# Mutating a minibinder against a DUF3291 domain-containing protein

The target is a bacterial DUF3291 domain-containing protein.

Target sequence: MSYISITGLKPKGIIGFFRFWRFAIPSFEQAKKAKGIQFCEVKRIQGHQCTLTVWESRDAMLDFMRSGVHLKAMKSFRRIATGRTFGYESESIPTWAEAFKLLQEKGKYY

Starting binder sequence: QEEEALEEMEQLKKALKSMKSPLAQMFYNFLQEFLKSLKRGGKEGRKEAIEEAEEIAEEYEEEFMEEMQEIMREAMNQ

Modelled complex:
Amino acid sequence: MSYISITGLKPKGIIGFFRFWRFAIPSFEQAKKAKGIQFCEVKRIQGHQCTLTVWESRDAMLDFMRSGVHLKAMKSFRRIATGRTFGYESESIPTWAEAFKLLQEKGKYY
Amino acid sequence: QEEEALEEMEQLKKALKSMKSPLAQMFYNFLQEFLKSLKRGGKEGRKEAIEEAEEIAEEYEEEFMEEMQEIMREAMNQ
């Protein structure tokens, strides 16, 4: 049983675009080295920069979310982007269509 | 207000330049060209620069996300 995390963010205008990617790039670099990460895909869907990650446990995901560069990114994203996040336990990785639907129907706003 | 935003963008440009990521360098180049376009135009030129940059950003976001996907897949497979 793994923990699935889905996030979709839409930057606010061209200034928000540069602000968003300034923090997003280091956050992705941190994710590459995150303890307990098993899978990571990204995709742009309807203007949203979406991330699908799979973790050995919810605690592993939470440790990443609360750490260094990602914590800084989270604090900044509310001002510069709109978006939602959703997480759940599963043995299977959703398709992007399933993931985006879950995000729209059950996602929590940042 | 606009002066503060431009100063922030200059600081972001410096931050992107200092990153050792190919993706960061792509954003640095884009931001540099955007800032040149903004500074070159008057009020009407500034609006045109923003609209053009927004179109470019939309096209680039798909390309950026695909490139990011490849980088992440390589990192996970090691």

All structures and effects described here are computed predictions, and none has been confirmed by experiment.

## Helix 3 and the target strand around Arg44

Trial 1 makes the mutation M65A in helix 3 of the binder, and it is expected to hurt. Met65 lies against the target's Trp21, Val42, Lys43, Arg44 and Gln49, spanning helix and strand. Alanine only grazes Val42, Arg44 and Gln49, and binder Met76 also loses its contact with target Ile37. The long, flexible methionine probably fills a space that a methyl group cannot. The starting design remains the incumbent, the best design so far and the base for the next mutation.

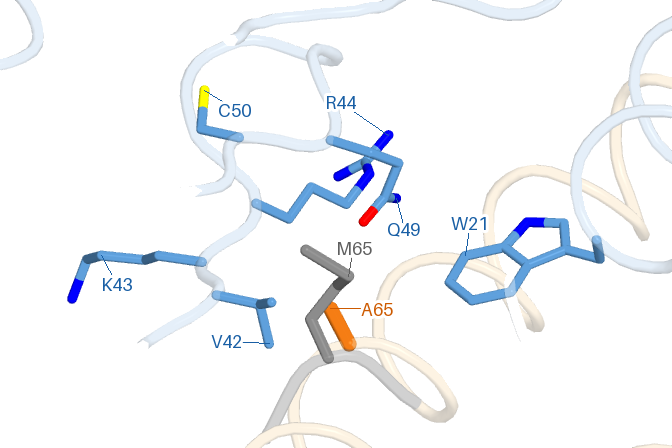
M65A is shown with the old side chain in gray, the new one in orange, and target residues including Trp21, Val42, Arg44 and Gln49 in blue. In every panel, a dashed line is a polar contact in that particular model; the description keeps to bonds found in a majority of the models.

In trial 2, Q69S, one turn along the same helix, is expected to make little difference. Binder Gln69 rests against target Glu41 and forms a hydrogen bond to the backbone of Val42. Serine keeps that bond and shifts its packing to Val42, which may explain why the shorter polar side chain serves about as well. The incumbent stays.

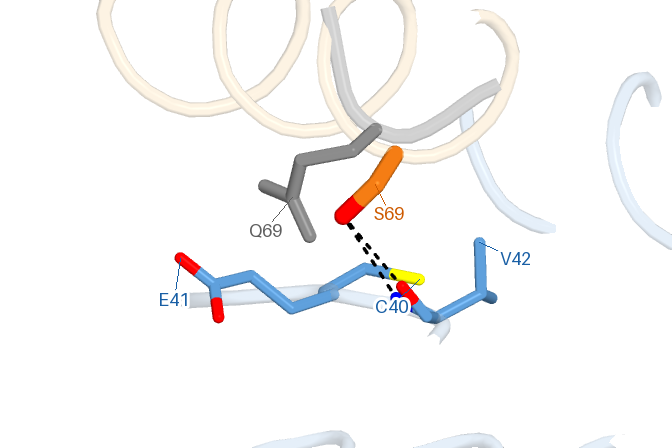
Q69S is shown beside target Cys40, Glu41 and Val42.

Trial 3 introduces E61A, which is expected to help. Binder Glu61 touches target Phe17 and Arg44 and forms a salt bridge with the arginine, whereas alanine keeps only the packing against Arg44. A salt bridge does not always repay the cost of stripping water from a charged group, particularly beside an aromatic ring. A small, nonpolar residue that favors helices plausibly suits this spot better. The E61A design becomes the incumbent.

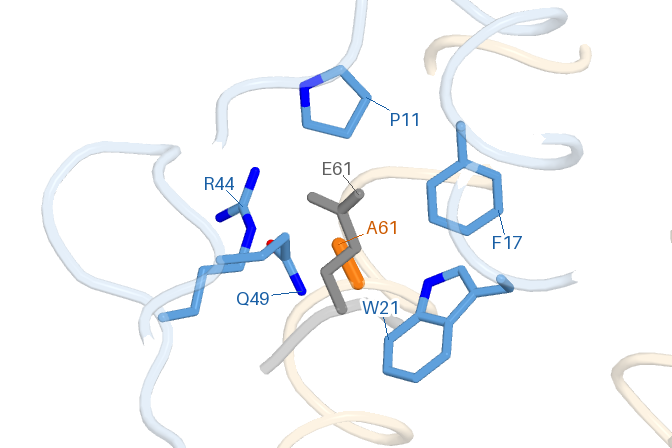
E61A appears among target residues including Phe17, Trp21, Arg44 and Gln49.

No clear change is expected from E62K in trial 4. Binder Glu62 forms a salt bridge with target Arg44, which lysine scarcely reaches. Binder Gln69 also loses its packing on target Glu41 and its hydrogen bond to Val42. The contacts do not explain why these losses cost so little, although exposed polar groups can often be satisfied by water instead. The mutation is not kept.

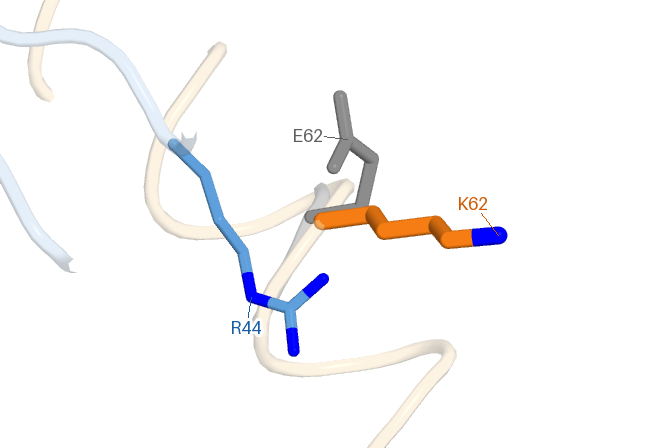
E62K is shown next to target Arg44.

## Helix 3 opposite the target's Ile14, Phe17 and Arg44

Trial 5 tests E54Q, and the expected effect is neutral. Glutamate and glutamine at binder position 54 both lie against target Ile14. They have nearly the same shape, and isoleucine offers no charge to pair with, so the contact probably depends on the carbon portion of the side chain. The incumbent retains Glu54.

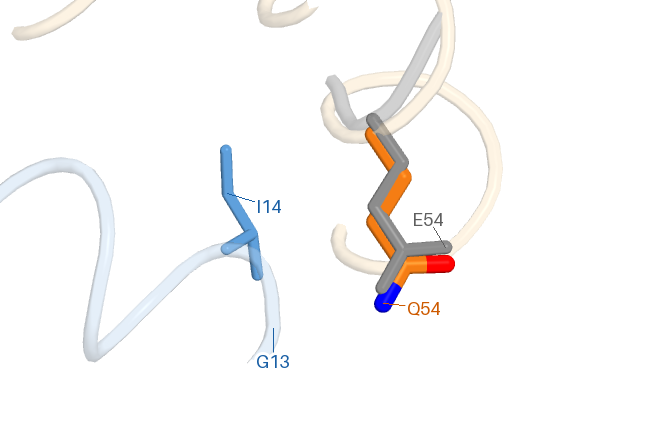
E54Q is drawn with target Gly13 and Ile14.

A61S, in trial 6, is expected to hurt. Serine sits against target Arg44 just as the binder's alanine does, so the contacts alone do not account for the difference. Serine adds a hydroxyl group that needs a partner, and it is a poorer helix former. Together with the glutamate result, this suggests that the position disfavors polar groups. Ala61 stays.

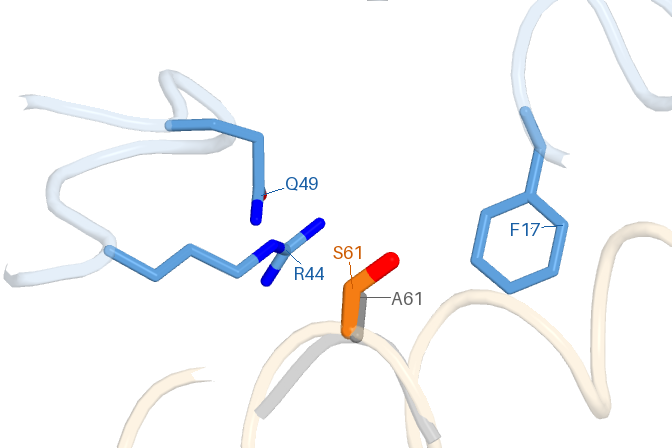
A61S is shown with target Phe17, Arg44 and Gln49.

Trial 7 makes A53T, two turns earlier in helix 3, and this too is expected to hurt. Both the old and the new binder residue touch target Ile14, so no lost contact explains the outcome. Threonine branches close to the backbone, which tends to destabilize a helix, and it may bring unwanted bulk and polarity to a nonpolar surface. The incumbent keeps Ala53.

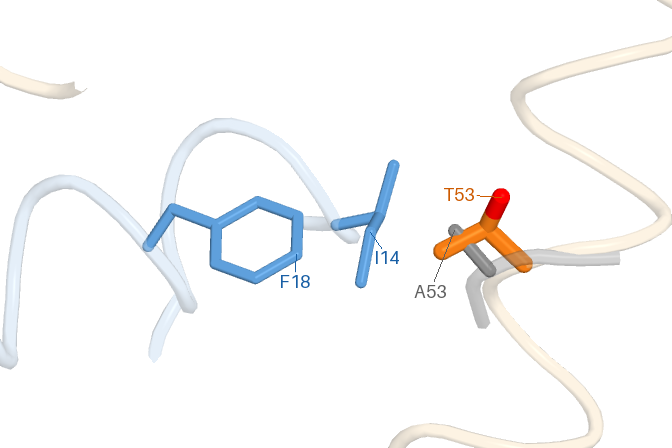
A53T appears beside target Ile14 and Phe18.

In trial 8, the mutation A61Q is expected to hurt. Glutamine maintains the binder's contact with target Arg44, reaches Phe17 and adds a hydrogen bond to Gln49. Extra contacts therefore need not make a better design. Glutamate, serine and glutamine all fare worse than alanine here, consistent with a site where accommodating a polar group costs more than its interactions return. The incumbent still carries E61A alone.

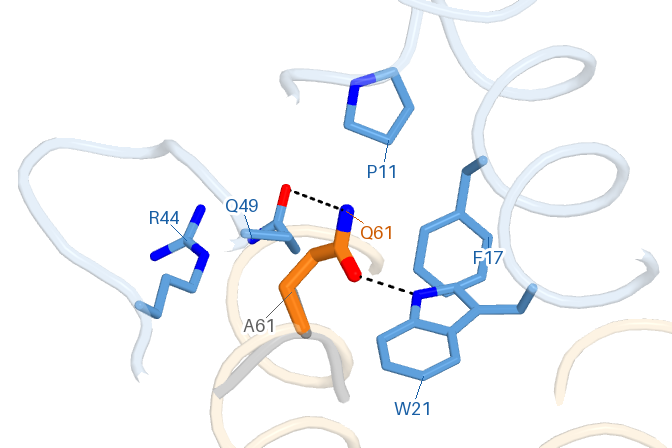
A61Q is drawn among target residues including Phe17, Trp21, Arg44 and Gln49.

## Helix 2 and the far end of helix 3

Trial 9 places F30V in helix 2, where it is expected to hurt badly. Valine still meets target Phe18, as binder Phe30 does, but packing changes elsewhere. Binder Phe34 parts from target Ile15 and binder Phe64 from target Ile25, while binder Met68 gains a contact with target Val42. Such scattered changes suggest that the large ring helps hold the binder's helices in position, a job that the smaller, branched valine does poorly. Phe30 is retained.

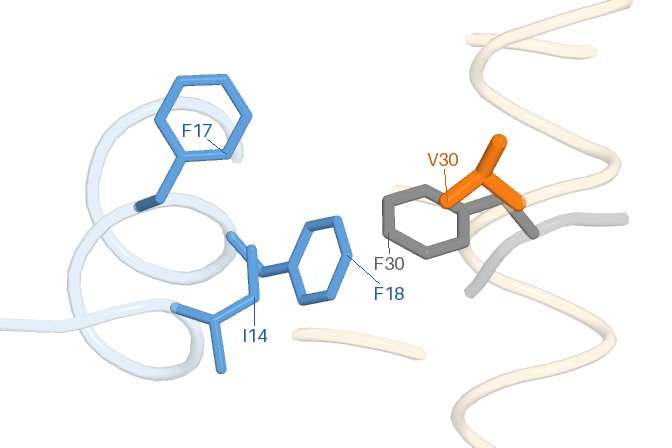
F30V is shown with target Ile14, Phe17 and Phe18.

Trial 10 reverses a charge near the end of helix 3 with R73D, which is expected neither to help nor to hurt. Binder Arg73 forms a salt bridge with target Glu41, whereas aspartate merely brushes Cys40. As at binder position 62, the ion pair appears dispensable, perhaps because water screens it. The incumbent is unchanged.

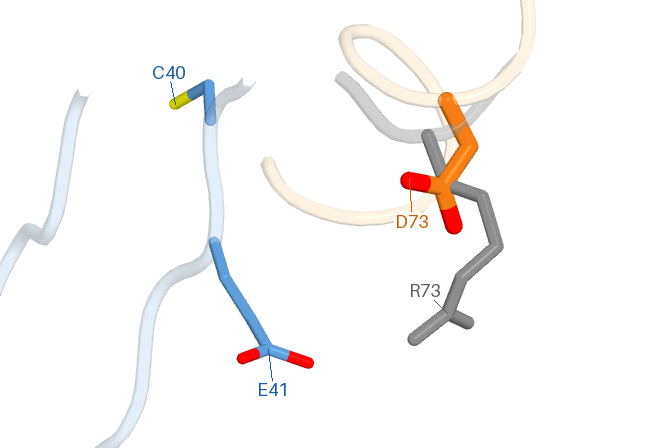
R73D appears next to target Cys40 and Glu41.

## Helices 1 and 3 along the target's helical face

In trial 11, E8D in helix 1 is expected to help. Binder Glu8 forms a salt bridge with target Arg19 and lies against Arg22 and Phe23. Aspartate packs against all of these and pairs its charge with Arg22 as well as Arg19. Removing a methylene group seems to place the carboxylate where the arginines can share it, and a shorter side chain also has less freedom to lose on binding. The incumbent is now E8D+E61A.

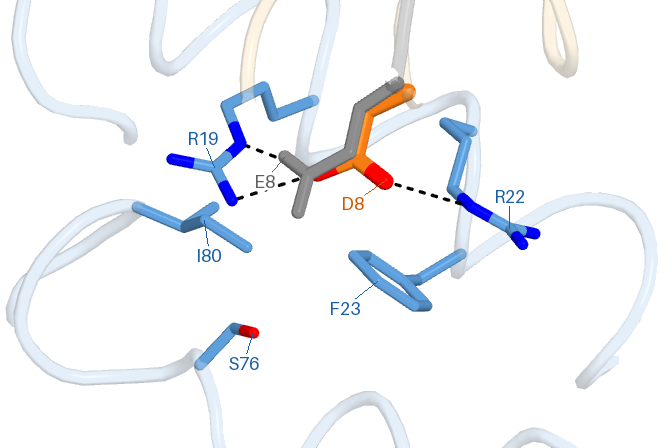
E8D is drawn with target residues including Arg19, Arg22 and Phe23.

Trial 12 makes M76L near the binder's C terminus, with no appreciable effect expected. In the incumbent, Met76 contacts target Ile37, Phe39 and Cys40. Leucine keeps Ile37 and Cys40 and adds Lys32, while binder Asn77 takes over the contact with Phe39. One medium-sized hydrophobic residue apparently covers this patch about as well as the other. Met76 stays.

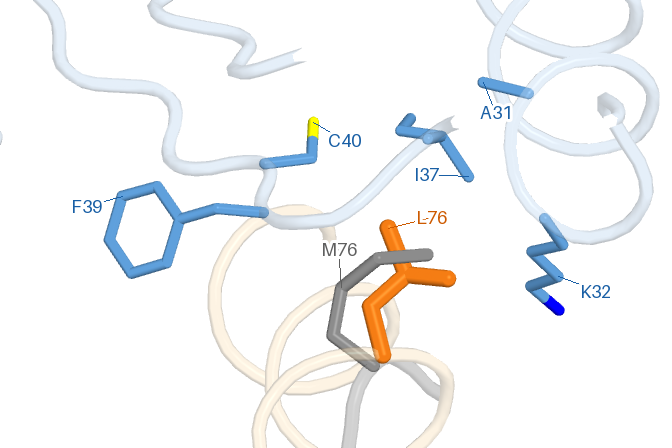
M76L is shown among target residues including Lys32, Ile37, Phe39 and Cys40.

Y60S, the mutation of trial 13 in the middle of helix 3, is expected to hurt. Binder Tyr60 makes only glancing contact with target Phe17, and serine has no consistent contact with the target. Binder Phe64, one turn away, also loses its packing against target Ile25. The tyrosine may act mainly by supporting neighboring side chains or the binder's fold, a role that its slim direct contact would conceal. The incumbent keeps Tyr60.

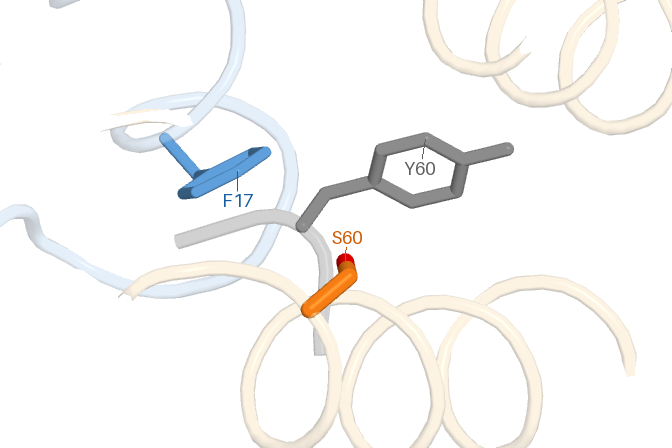
Y60S appears beside target Phe17.

Trial 14 introduces F64M in helix 3, and it is expected to help. Methionine lies against target Trp21 and Ile25, the same partners as phenylalanine. Elsewhere, binder Ala15 gains a contact with target Ile25, and binder Gln69 loses its packing on target Val42. A flexible chain may fit this hydrophobic surface better than a rigid ring and let helix 1 settle closer, though the contacts only hint at this. E8D+E61A+F64M becomes the incumbent.

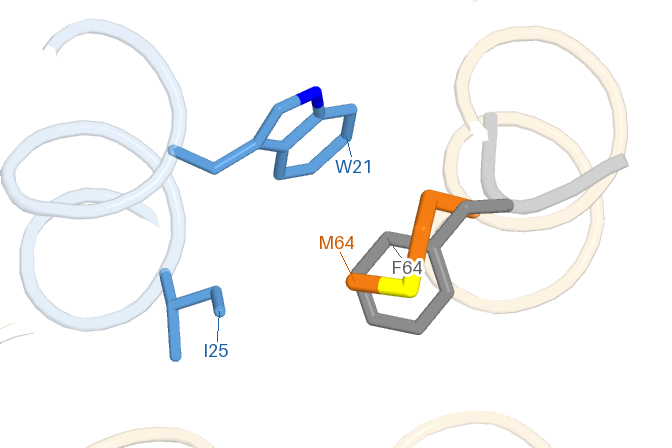
F64M is drawn with target Trp21 and Ile25.

Little change is expected when trial 15 puts Q11Y into helix 1. Glutamine and tyrosine both rest against target Arg22, but with tyrosine present, binder Ala15 and Met64 lose touch with target Ile25. An aromatic ring can interact favorably with arginine, so a local gain may be offset by the lost packing. The mutation is not carried forward.

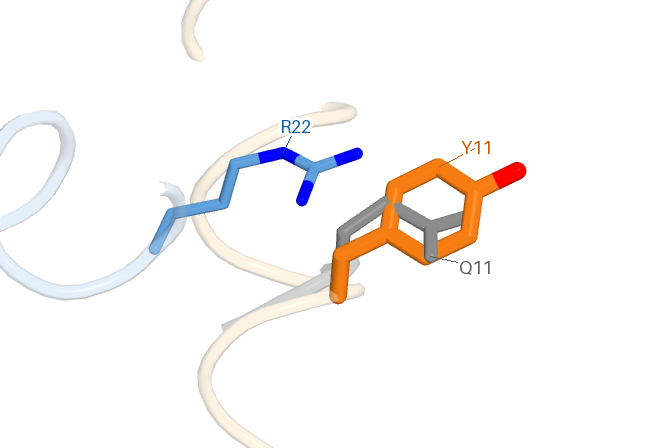
Q11Y is shown next to target Arg22.

Trial 16 tests I50F, early in helix 3, and is expected to leave binding much as it was. Binder Ile50 touches target Ile14, and the larger phenylalanine extends to Ile15 as well. Farther along the helix, binder Arg73 gains a salt bridge with target Glu41 while binder Gln69 loses its packing on that residue. The site seems to accept extra hydrophobic bulk without rewarding it, and Ile50 remains.

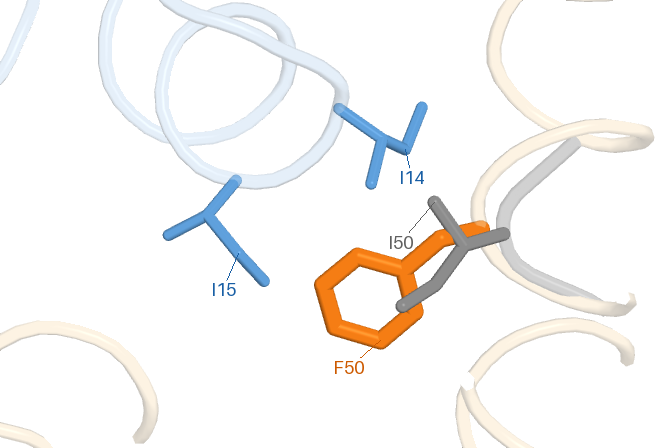
I50F appears with target Ile14 and Ile15.

In trial 17, D8W is expected to hurt severely. Tryptophan lies against target Phe18, Arg19 and Arg22, but gives up the salt bridges of binder Asp8 and its contact with Phe23. Binder Ala5, Phe34 and Met64 also separate from target Arg19, Ile15 and Ile25, respectively, although binder Gln69 regains target Val42. The likely cause is the loss of a well-placed negative charge, compounded by a bulky ring that disturbs the wider fit. The incumbent keeps Asp8.

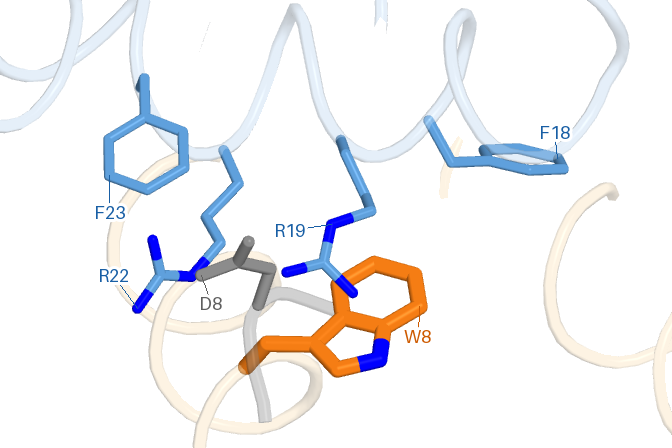
D8W is drawn with target Phe18, Arg19, Arg22 and Phe23.

## The interface as a whole

The best design overall is E8D+E61A+F64M, and together these mutations are expected to help greatly relative to the starting binder.

Final binder sequence: QEEEALEDMEQLKKALKSMKSPLAQMFYNFLQEFLKSLKRGGKEGRKEAIEEAEEIAEEYAEEMMEEMQEIMREAMNQ

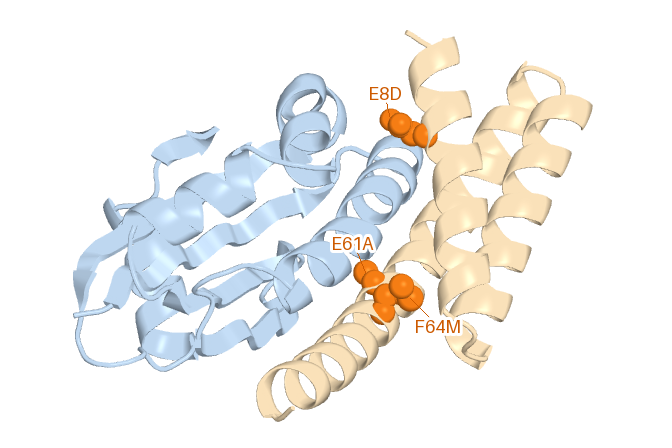
The final complex is shown with the target in pale blue, the binder in pale orange, and the side chains of E8D+E61A+F64M as orange spheres.

The predictions favor a binder that covers the target's hydrophobic helical face, from Ile14 through Phe17, Phe18 and Trp21 to Ile25 and Phe28. On the binder, methionine is preferred to phenylalanine at position 64 and to alanine at position 65. The aromatic residues Phe30 and Tyr60 are worth keeping, probably in part because they support the packing around them. Binder Leu12, Phe27, Phe34, Met68 and Met72 also line this surface in the modelled complex, although no trial tests them.

Charge appears most valuable at binder position 8, where a short acidic side chain engages target Arg19 and Arg22. By contrast, binder positions 62 and 73 each tolerate a reversal of charge, and positions 11, 50, 54, 69 and 76 accept the substitutions tried with little predicted effect. Alanine is the favored residue among those tried at positions 53 and 61.

The predictions argue against shrinking the binder's large side chains at positions 30, 60 and 65, putting threonine at 53 or a polar residue at 61, and trading the acid at 8 for a bulky aromatic ring. They favor flexible hydrophobic side chains against target Trp21 and Ile25, a small nonpolar one against Arg44, and an aspartate within reach of both Arg19 and Arg22.